Reading an antibody interface on a YCII-related protein

The starting design is an antibody Fv, made of a VH and a VL domain, and the model cannot place it on its target with any certainty. That target is a YCII-related domain-containing protein, or possibly one domain of it. All structures and binding changes here are computed from predicted interfaces, and none is measured.

Target: MKFLMLVFSDPARSSDEEPPVPIEQWVEEAYGSGKATDGDRLRPSAEARTIRRRDGEVRVTDGPATPAHVEIAGFDILECADMEEAIALAGRHPMATAGIIELRPAWPLDL

Starting design: VH: QVQLVQSGGGLVQPGGSLRVSCAASGFKLRDYGMDWVRQAPGKGFEWVGRSTFEPTRWTTEYAASVRGRFTISRHTSEDLLYLELNTVKTEDTAVYFCARLQGKVWLYNSPLSPLGIWGQGTMVTVSS VL: DIQMTQSPSSVSASVGDRVIITCRASQGIYNYLAWYQQKPGRAPRLLIYDASKLESGVPSRFSGRGSGTEFTLTINSLQPEDFATYYCQQYYDERTTFGGGTKVEIK

Predicted structure:
Amino acid sequence: MKFLMLVFSDPARSSDEEPPVPIEQWVEEAYGSGKATDGDRLRPSAEARTIRRRDGEVRVTDGPATPAHVEIAGFDILECADMEEAIALAGRHPMATAGIIELRPAWPLDL
Amino acid sequence: QVQLVQSGGGLVQPGGSLRVSCAASGFKLRDYGMDWVRQAPGKGFEWVGRSTFEPTRWTTEYAASVRGRFTISRHTSEDLLYLELNTVKTEDTAVYFCARLQGKVWLYNSPLSPLGIWGQGTMVTVSS
Amino acid sequence: DIQMTQSPSSVSASVGDRVIITCRASQGIYNYLAWYQQKPGRAPRLLIYDASKLESGVPSRFSGRGSGTEFTLTINSLQPEDFATYYCQQYYDERTTFGGGTKVEIK
């Protein structure tokens, strides 16, 4: 099953709690096993552009589509057997400790 | 107490080599990106290089003025950072500072960080 | 590289004065700008980050403002310990750069 793993920074969280593994170990386990296949960090929301087309006119505004208290900071594409395996993998990521992780199952277009 | 304690440096002739050390105390070096920054006598700051984690691996980057001549290395288990200066020139004369990026390496925006903790500086003099 | 231009290069001031230092970037850097204080023979001290956020332990008489290409550091009642050189730094990209510095001297 494919999952979008959204990684959020949480500015309200100020904790020195240690994550269960260092980031380099998590990357090696996830990508080395093929359970993560793609991912990257994202530049802060201040650099976002939001695009709408209304009445045939493209309008571009600065910033994210929806203001939020938490900021998207990165993503990964997971290939796991099920949601339970995806949760176990995501829960070991340092950003589960320092921030917030959301898992969204993909819904394939071709079927 | 979070601090960076530097050692090494001194006088070296043009074309020579030396090493500057930076010891982390009160935090784990493996959790942070680190910069080297230099200040020539009576001048401002020049960034020398960075050791950080780039999504999948540890990387080093150098200023063009020192690339191929200087090397940054980490001895992470000992919380030590080194700058090795090779083939030095008189224009390398400066106080060399190590500094810690404020964000932890697993915070994806950590490279977009100021330098929150600085070592005390180490003078390197390149003179014939 | 992104060029950082500071002005003035020096200012003579008295205790209690308001001092304003400016920094201009050669391109837009959003708010990725810090201000540092350095006294002779010492390491720099971070004062302001993200253009306007006060570092922990820094007196509230220091304030930062700006975004894009234009930034200011204001000292709102100069104290004896504030005579120092002040530097801006951009961290919009990995090749970070510093302004040339502004020396604040006693009149």

Residues are numbered sequentially along each chain, not by an antibody scheme. Binder residues are marked VH or VL. Each candidate is made from, and compared with, the best design so far, called the reference.

Is VL Y92L, in CDR-L3, bad news for binding?

Result: No, it is neutral news, with predicted binding about the same. The substitution replaces an aromatic ring with a branched aliphatic side chain. Neither version settles into a reliable pose, so there are no contacts to compare and little to learn about the position. The starting design remains the reference.

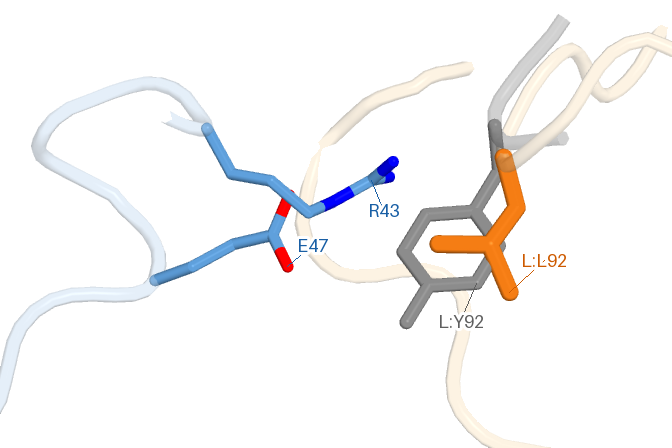
VL Y92L with target Arg43 and Glu47, showing the old side chain in gray, the new one in orange and target residues in blue. The close-ups each come from a single predicted structure, whose polar contacts are dashed; a bond that most other predictions lack is treated as absent in the text.

How does VH R30P + D31K, in CDR-H1, look for binding?

Result: Unremarkable, with predicted binding essentially unchanged. Proline removes a positive charge and restricts the backbone at VH position 30, while lysine reverses the charge at VH position 31. The binder's placement is uncertain before and after, so neither change can be tied to a target residue. The pair is dropped.

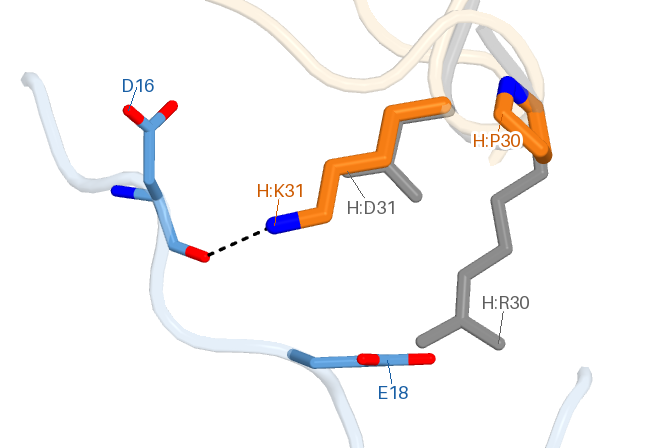
VH R30P + D31K with target Asp16 and Glu18, the old binder superimposed on the new pose.

Does VH P55V + L112I make this binder a better binder?

Result: Yes, the model predicts that it does. Where there was no dependable pose, there is now a defined interface. VH Val55, in CDR-H2, rests against target Gly39 and Asp40 on a strand, and VH Ile112, in CDR-H3, meets target Pro44 in a loop.

Glycine leaves the strand's backbone exposed, which may suit a compact side chain like valine, and a proline ring is a natural nonpolar partner for isoleucine. This comparison cannot divide the credit. Both substitutions enter the reference.

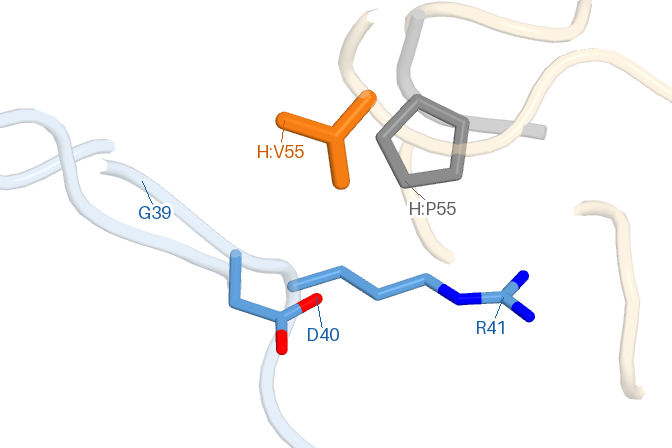
VH P55V with target Gly39, Asp40 and Arg41.

What does VH E54Q, in CDR-H2, do to the strength of the complex?

Result: It weakens the complex in the prediction. In the reference, VH Glu54 forms a salt bridge with target Arg41. Glutamine has nearly the same shape but no charge, and with it the model can no longer place the binder reliably. The likely reason is that the charge attraction helps hold the pose, and the amide offers too little in exchange. The reference keeps VH Glu54.

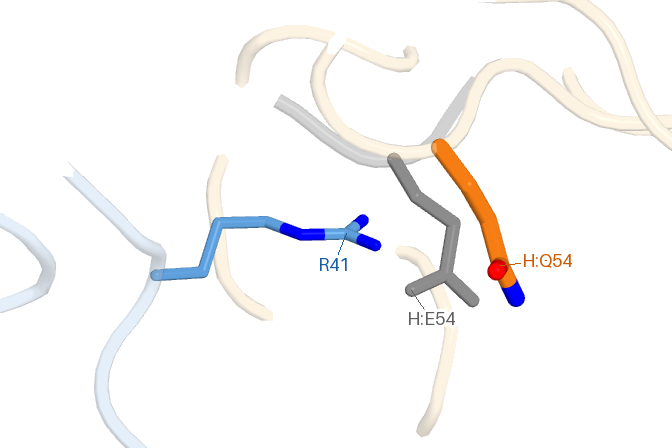
VH E54Q with target Arg41.

Would VH V55P leave the binder holding the target any differently from the reference?

Result: Yes, more weakly, according to the model. Valine lies against target Gly39 and Asp40, whereas the restored proline only grazes target Val27, Asp40 and Arg41. The loss spreads along CDR-H2: VH Thr56 leaves target Tyr31, and VH Trp58 leaves target Glu24.

Proline constrains the backbone and lacks an amide hydrogen, so it plausibly bends the loop away from a good fit. Because VH Ile112 is present on both sides of this comparison, the result shows that VH Val55 has a predicted benefit of its own. Valine stays.

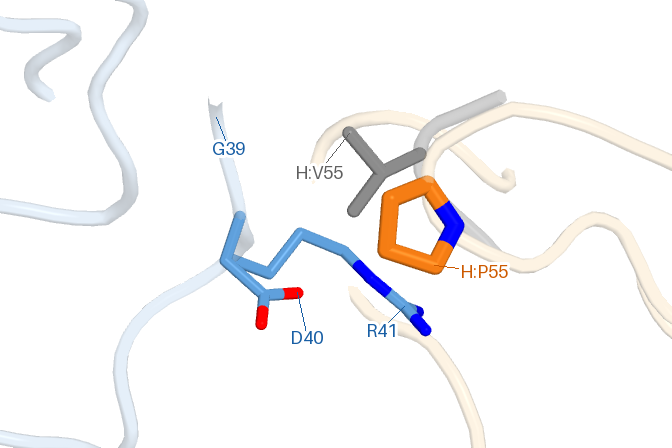
VH V55P with target Gly39, Asp40 and Arg41.

Is VL Y32L, in CDR-L1, bad news for binding?

Result: Yes, predicted binding suffers badly. VL Tyr32 both lies against target Glu47, a helix residue, and hydrogen-bonds to it. Leucine cannot donate a hydrogen bond and has no flat ring to lay along the glutamate, and the candidate loses its well-defined pose. This suggests that the tyrosine is an anchor, although the separate worth of its ring and hydroxyl is unknown. The substitution is discarded.

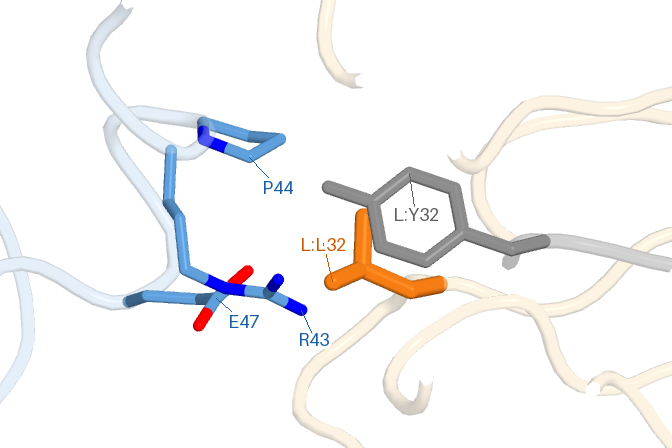
VL Y32L with target Arg43, Pro44 and Glu47.

How does VH E54Y look for binding?

Result: Promising, as predicted binding improves. The salt bridge from VH Glu54 to target Arg41 is given up. In its place, VH Tyr54 lies against that arginine and forms a hydrogen bond with the neighboring target Asp40.

Aromatic rings pair well with arginine, and a hydroxyl can donate to an aspartate that glutamate would tend to repel. Read alongside the glutamine result, this suggests that the position can do without a charge if the replacement brings enough contact of its own. VH Tyr54 joins the reference.

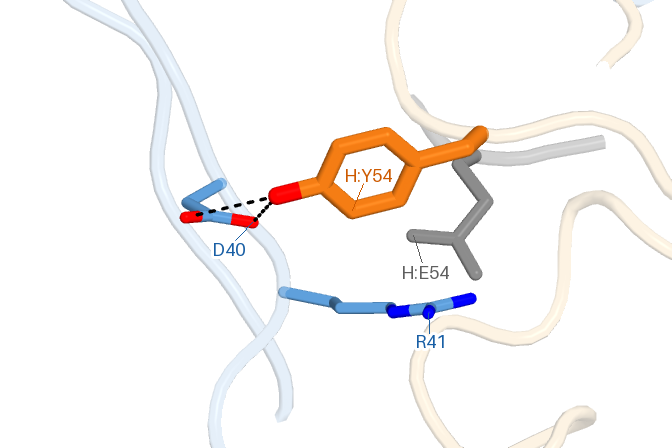
VH E54Y with target Asp40 and Arg41.

Does VL Y92L, now made on a reference with a defined pose, give a better binder?

Result: No, a worse one in the prediction. Tyrosine and leucine at VL position 92 both make a backbone hydrogen bond to target Arg43, so the contacts do not account for the decline. The same substitution looked neutral in the starting design, a reminder that a result obtained without a reliable pose may not carry over. VL Tyr92 is retained.

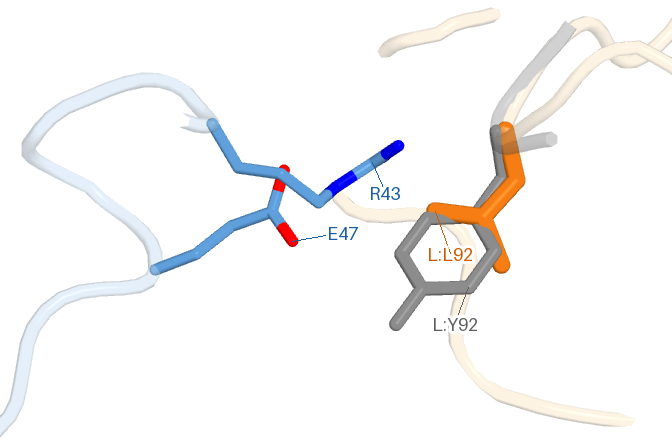
VL Y92L with target Arg43 and Glu47.

What does VH V55T + I112L do to the strength of the complex?

Result: It lowers the computed strength. VH Thr55 touches target Asp40, as valine does in the reference. VH Leu112 keeps the isoleucine's contact with target Pro44 and also reaches target Arg43, so touching more of the target is no guarantee of improvement.

Threonine puts a hydroxyl where valine has a methyl group, and leucine branches farther from the backbone than isoleucine. Either could disturb a close fit, but the contacts identify no cause. Neither substitution is kept.

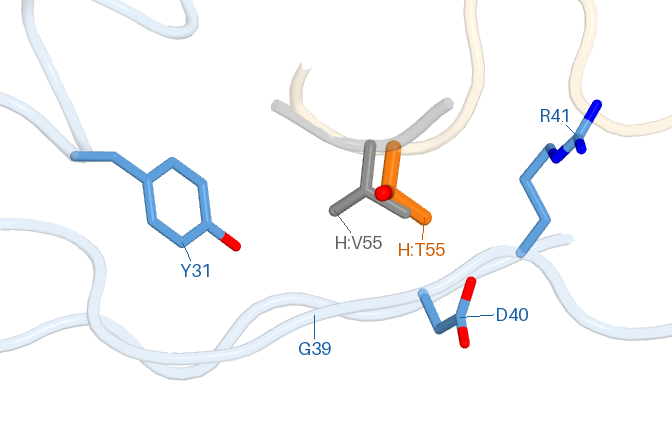
VH V55T with target Tyr31, Gly39, Asp40 and Arg41.

Would VL Y92F leave the binder holding the target any differently?

Result: No, the model expects essentially the same binding. Phenylalanine keeps the ring and drops the hydroxyl, and the backbone hydrogen bond to target Arg43 persists. The hydroxyl therefore seems dispensable here. With nothing gained, the reference keeps its tyrosine.

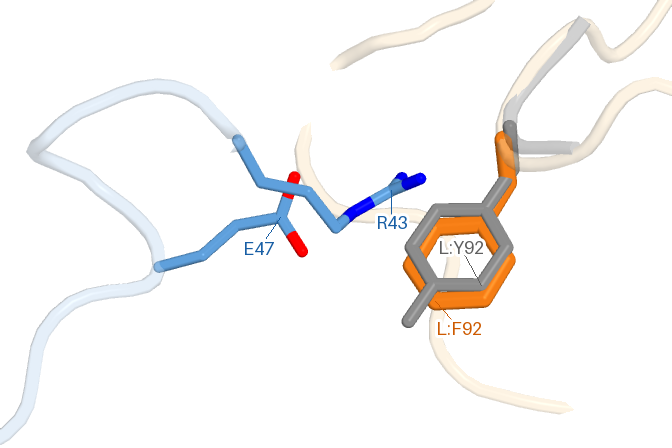
VL Y92F with target Arg43 and Glu47.

Is VH W106Y + L107G, in CDR-H3, bad news for binding?

Result: No, it is good news: predicted binding rises. VH Trp106 contacts target Pro19, Ile23 and Pro94. The smaller tyrosine gives up Pro19, keeps Ile23 and Pro94, and adds Met95 and Ala98, all part of a nonpolar, helical patch on the target. VH Leu107 had been the residue touching target Met95, while the glycine replacing it merely brushes target Arg41.

Removing the leucine may make room for the tyrosine to settle onto this patch, though the two substitutions are not tested apart. Elsewhere, VH Asp31 moves away from the like charge of target Glu18, and VH Phe53 loses contact with target Glu24. Both substitutions are carried forward.

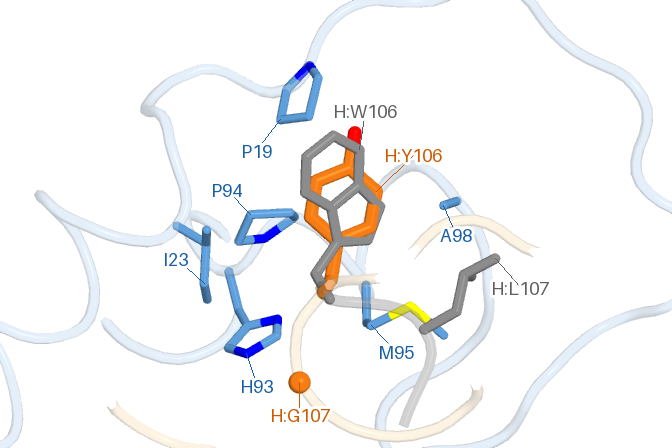
VH W106Y + L107G with target Pro19, Ile23, His93, Pro94, Met95 and Ala98.

How does VH P111D, in CDR-H3, look for binding?

Result: Very promising, with a large predicted improvement. VH Pro111 makes only glancing contact with target Arg41, whereas aspartate forms a salt bridge with it. That arginine lost an acidic partner when VH Glu54 became tyrosine, and it now gains one from a different loop while keeping the ring beside it.

The new charge pair is the likeliest explanation, though removing proline may also relax the loop. The gain comes even though VH Asp31 is again close to the negatively charged target Glu18. This candidate becomes the reference.

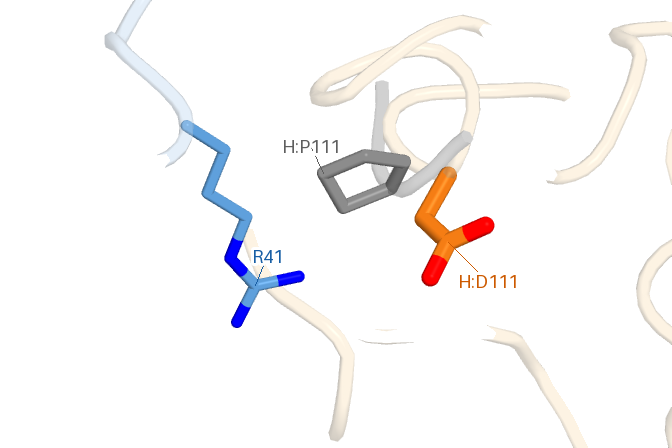
VH P111D with target Arg41.

Does VL Y92K make this binder a better binder?

Result: No, it is predicted to be about the same. Lysine preserves the backbone hydrogen bond to target Arg43, as every residue tried here in a defined pose does. Since side chains as different as phenylalanine and lysine are tolerated, the position does not appear to require a ring, and the decline with leucine remains unexplained. The reference is unchanged.

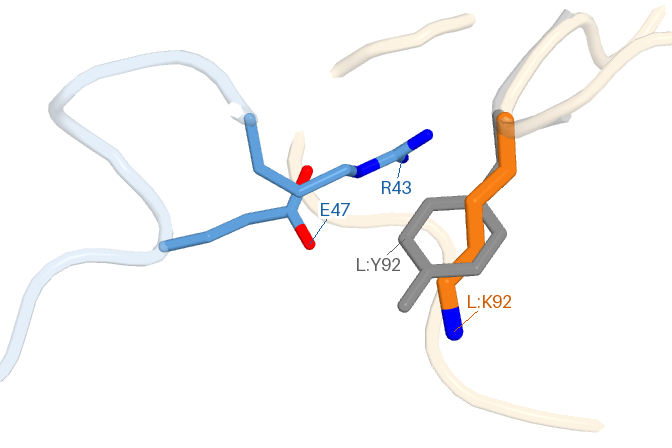
VL Y92K with target Arg43 and Glu47.

What does VH F53W + Y108F do to the strength of the complex?

Result: It weakens the modelled complex greatly. In CDR-H3, VH Tyr108 lies across the target's strands, touching Val7, Arg41, Ala73 and Gly74, and hydrogen-bonds to target Asp76 and His93. Phenylalanine keeps the first group of contacts but, lacking the hydroxyl, loses Asp76 and His93 altogether.

In CDR-H2, VH Trp53 keeps the phenylalanine's contacts with target Ile23 and Val27 and adds Glu24, while nearby VH Val55 loses touch with target Asp40. The missing hydrogen bonds are an appealing explanation, but the bulkier tryptophan may also be displacing its loop. Both substitutions are rejected.

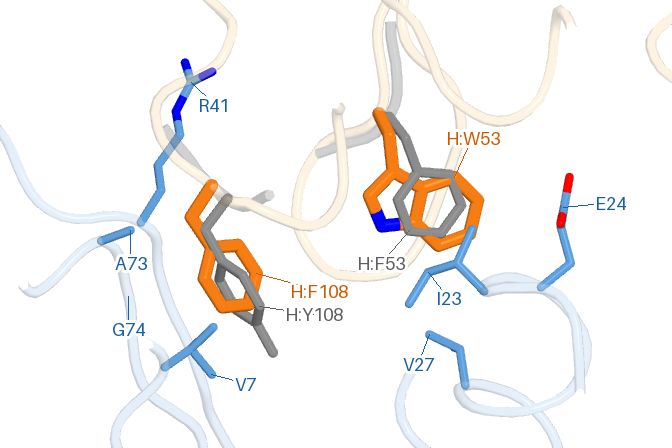
VH F53W + Y108F with target Val7, Ile23, Glu24, Val27, Arg41, Ala73 and Gly74.

Would VH V55T + Y106K leave the binder holding the target any differently?

Result: Yes, far more weakly in the prediction. In the reference, VH Val55 sits on target Gly39 and Asp40, and VH Tyr106 covers target Ile23, Pro94 and Met95. With both replaced, the model finds no placement it can trust.

A charged, flexible lysine is probably a poor substitute for a ring on that nonpolar patch. However, VH Thr55 also appeared in an earlier candidate that fell behind, so lysine cannot take all the blame. The reference stands.

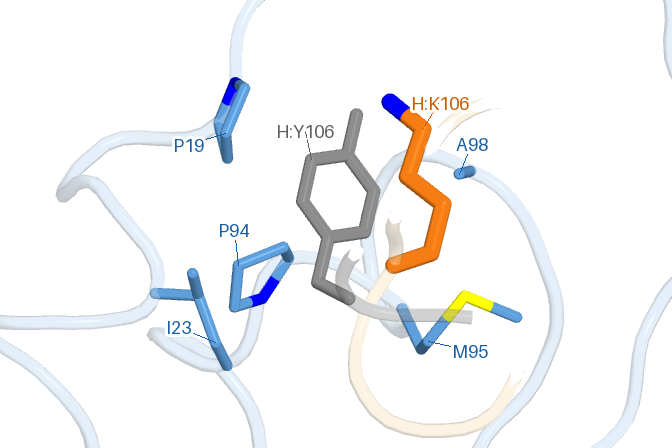
VH Y106K with target Pro19, Ile23, Pro94, Met95 and Ala98.

Is VH G107F + D111Y bad news for binding?

Result: Yes, predicted binding falls sharply. VH Gly107 only skims target Ala73 and Met95, while phenylalanine presses against target Met95 and Ala98. VH Tyr111 still touches target Arg41 but cannot form the aspartate's salt bridge.

The surrounding loop suffers too. VH Tyr108 no longer rests against target Asp76, and VH Asn109 loses its hydrogen bond to the backbone of target Leu42. In CDR-H2, VH Phe53 regains contact with target Glu24. The lost charge pair and crowding by the added rings are both plausible causes, and this candidate cannot separate them. It is not kept.

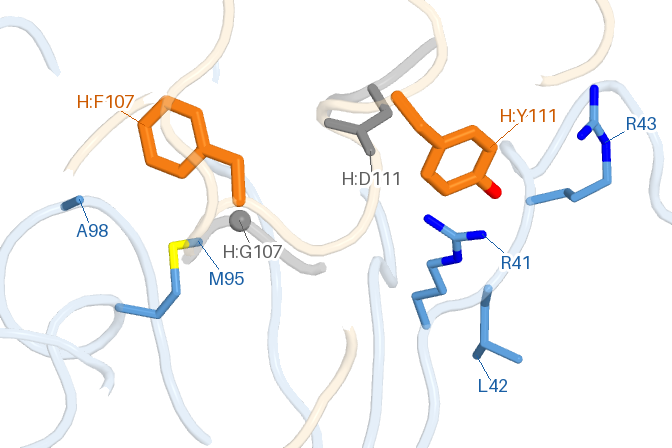
VH G107F + D111Y with target Arg41, Leu42, Arg43, Met95 and Ala98.

The best design overall is the reference established by VH P111D. It carries VH E54Y + P55V + W106Y + L107G + P111D + L112I, with VL unchanged. It has a confidently modelled interface and is predicted to bind far better than the start.

Final design: VH: QVQLVQSGGGLVQPGGSLRVSCAASGFKLRDYGMDWVRQAPGKGFEWVGRSTFYVTRWTTEYAASVRGRFTISRHTSEDLLYLELNTVKTEDTAVYFCARLQGKVYGYNSDISPLGIWGQGTMVTVSS VL: DIQMTQSPSSVSASVGDRVIITCRASQGIYNYLAWYQQKPGRAPRLLIYDASKLESGVPSRFSGRGSGTEFTLTINSLQPEDFATYYCQQYYDERTTFGGGTKVEIK

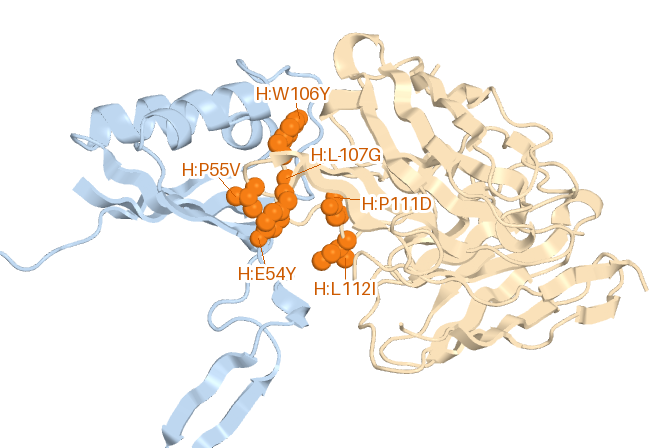
The whole final complex, with the target in pale blue, the binder in pale orange and the side chains that differ from the start as orange spheres.

The predictions favor a binder built around target Arg41, with an acidic side chain at VH position 111 and a tyrosine at VH position 54 that also hydrogen-bonds to target Asp40. VL Glu94 forms a further salt bridge to the arginine, though it is never varied. Nearby, the model favors VH Val55 against target Gly39 and Asp40, and the best design has VH Ile112 against target Pro44.

Tyrosines carry much of the remaining interface. VL Tyr32 engages target Glu47, and VH Tyr108 reaches target Asp76 and His93 with its hydroxyl. VH Tyr106, favored together with a glycine at VH position 107, covers the nonpolar patch of target Ile23, Pro94 and Met95. VH Phe53, Thr56 and Trp58 line the target helix running from Ile23 to Tyr31. VL position 92 binds through its backbone and accepts tyrosine, phenylalanine or lysine.

The predictions argue against glutamine at VH position 54, proline at VH position 55, and leucine at VL position 32 or 92. With less certainty about which substitution is responsible, they also disfavor threonine at VH position 55, lysine at VH position 106, removal of the VH Tyr108 hydroxyl, and added bulk at VH positions 53, 107 and 111.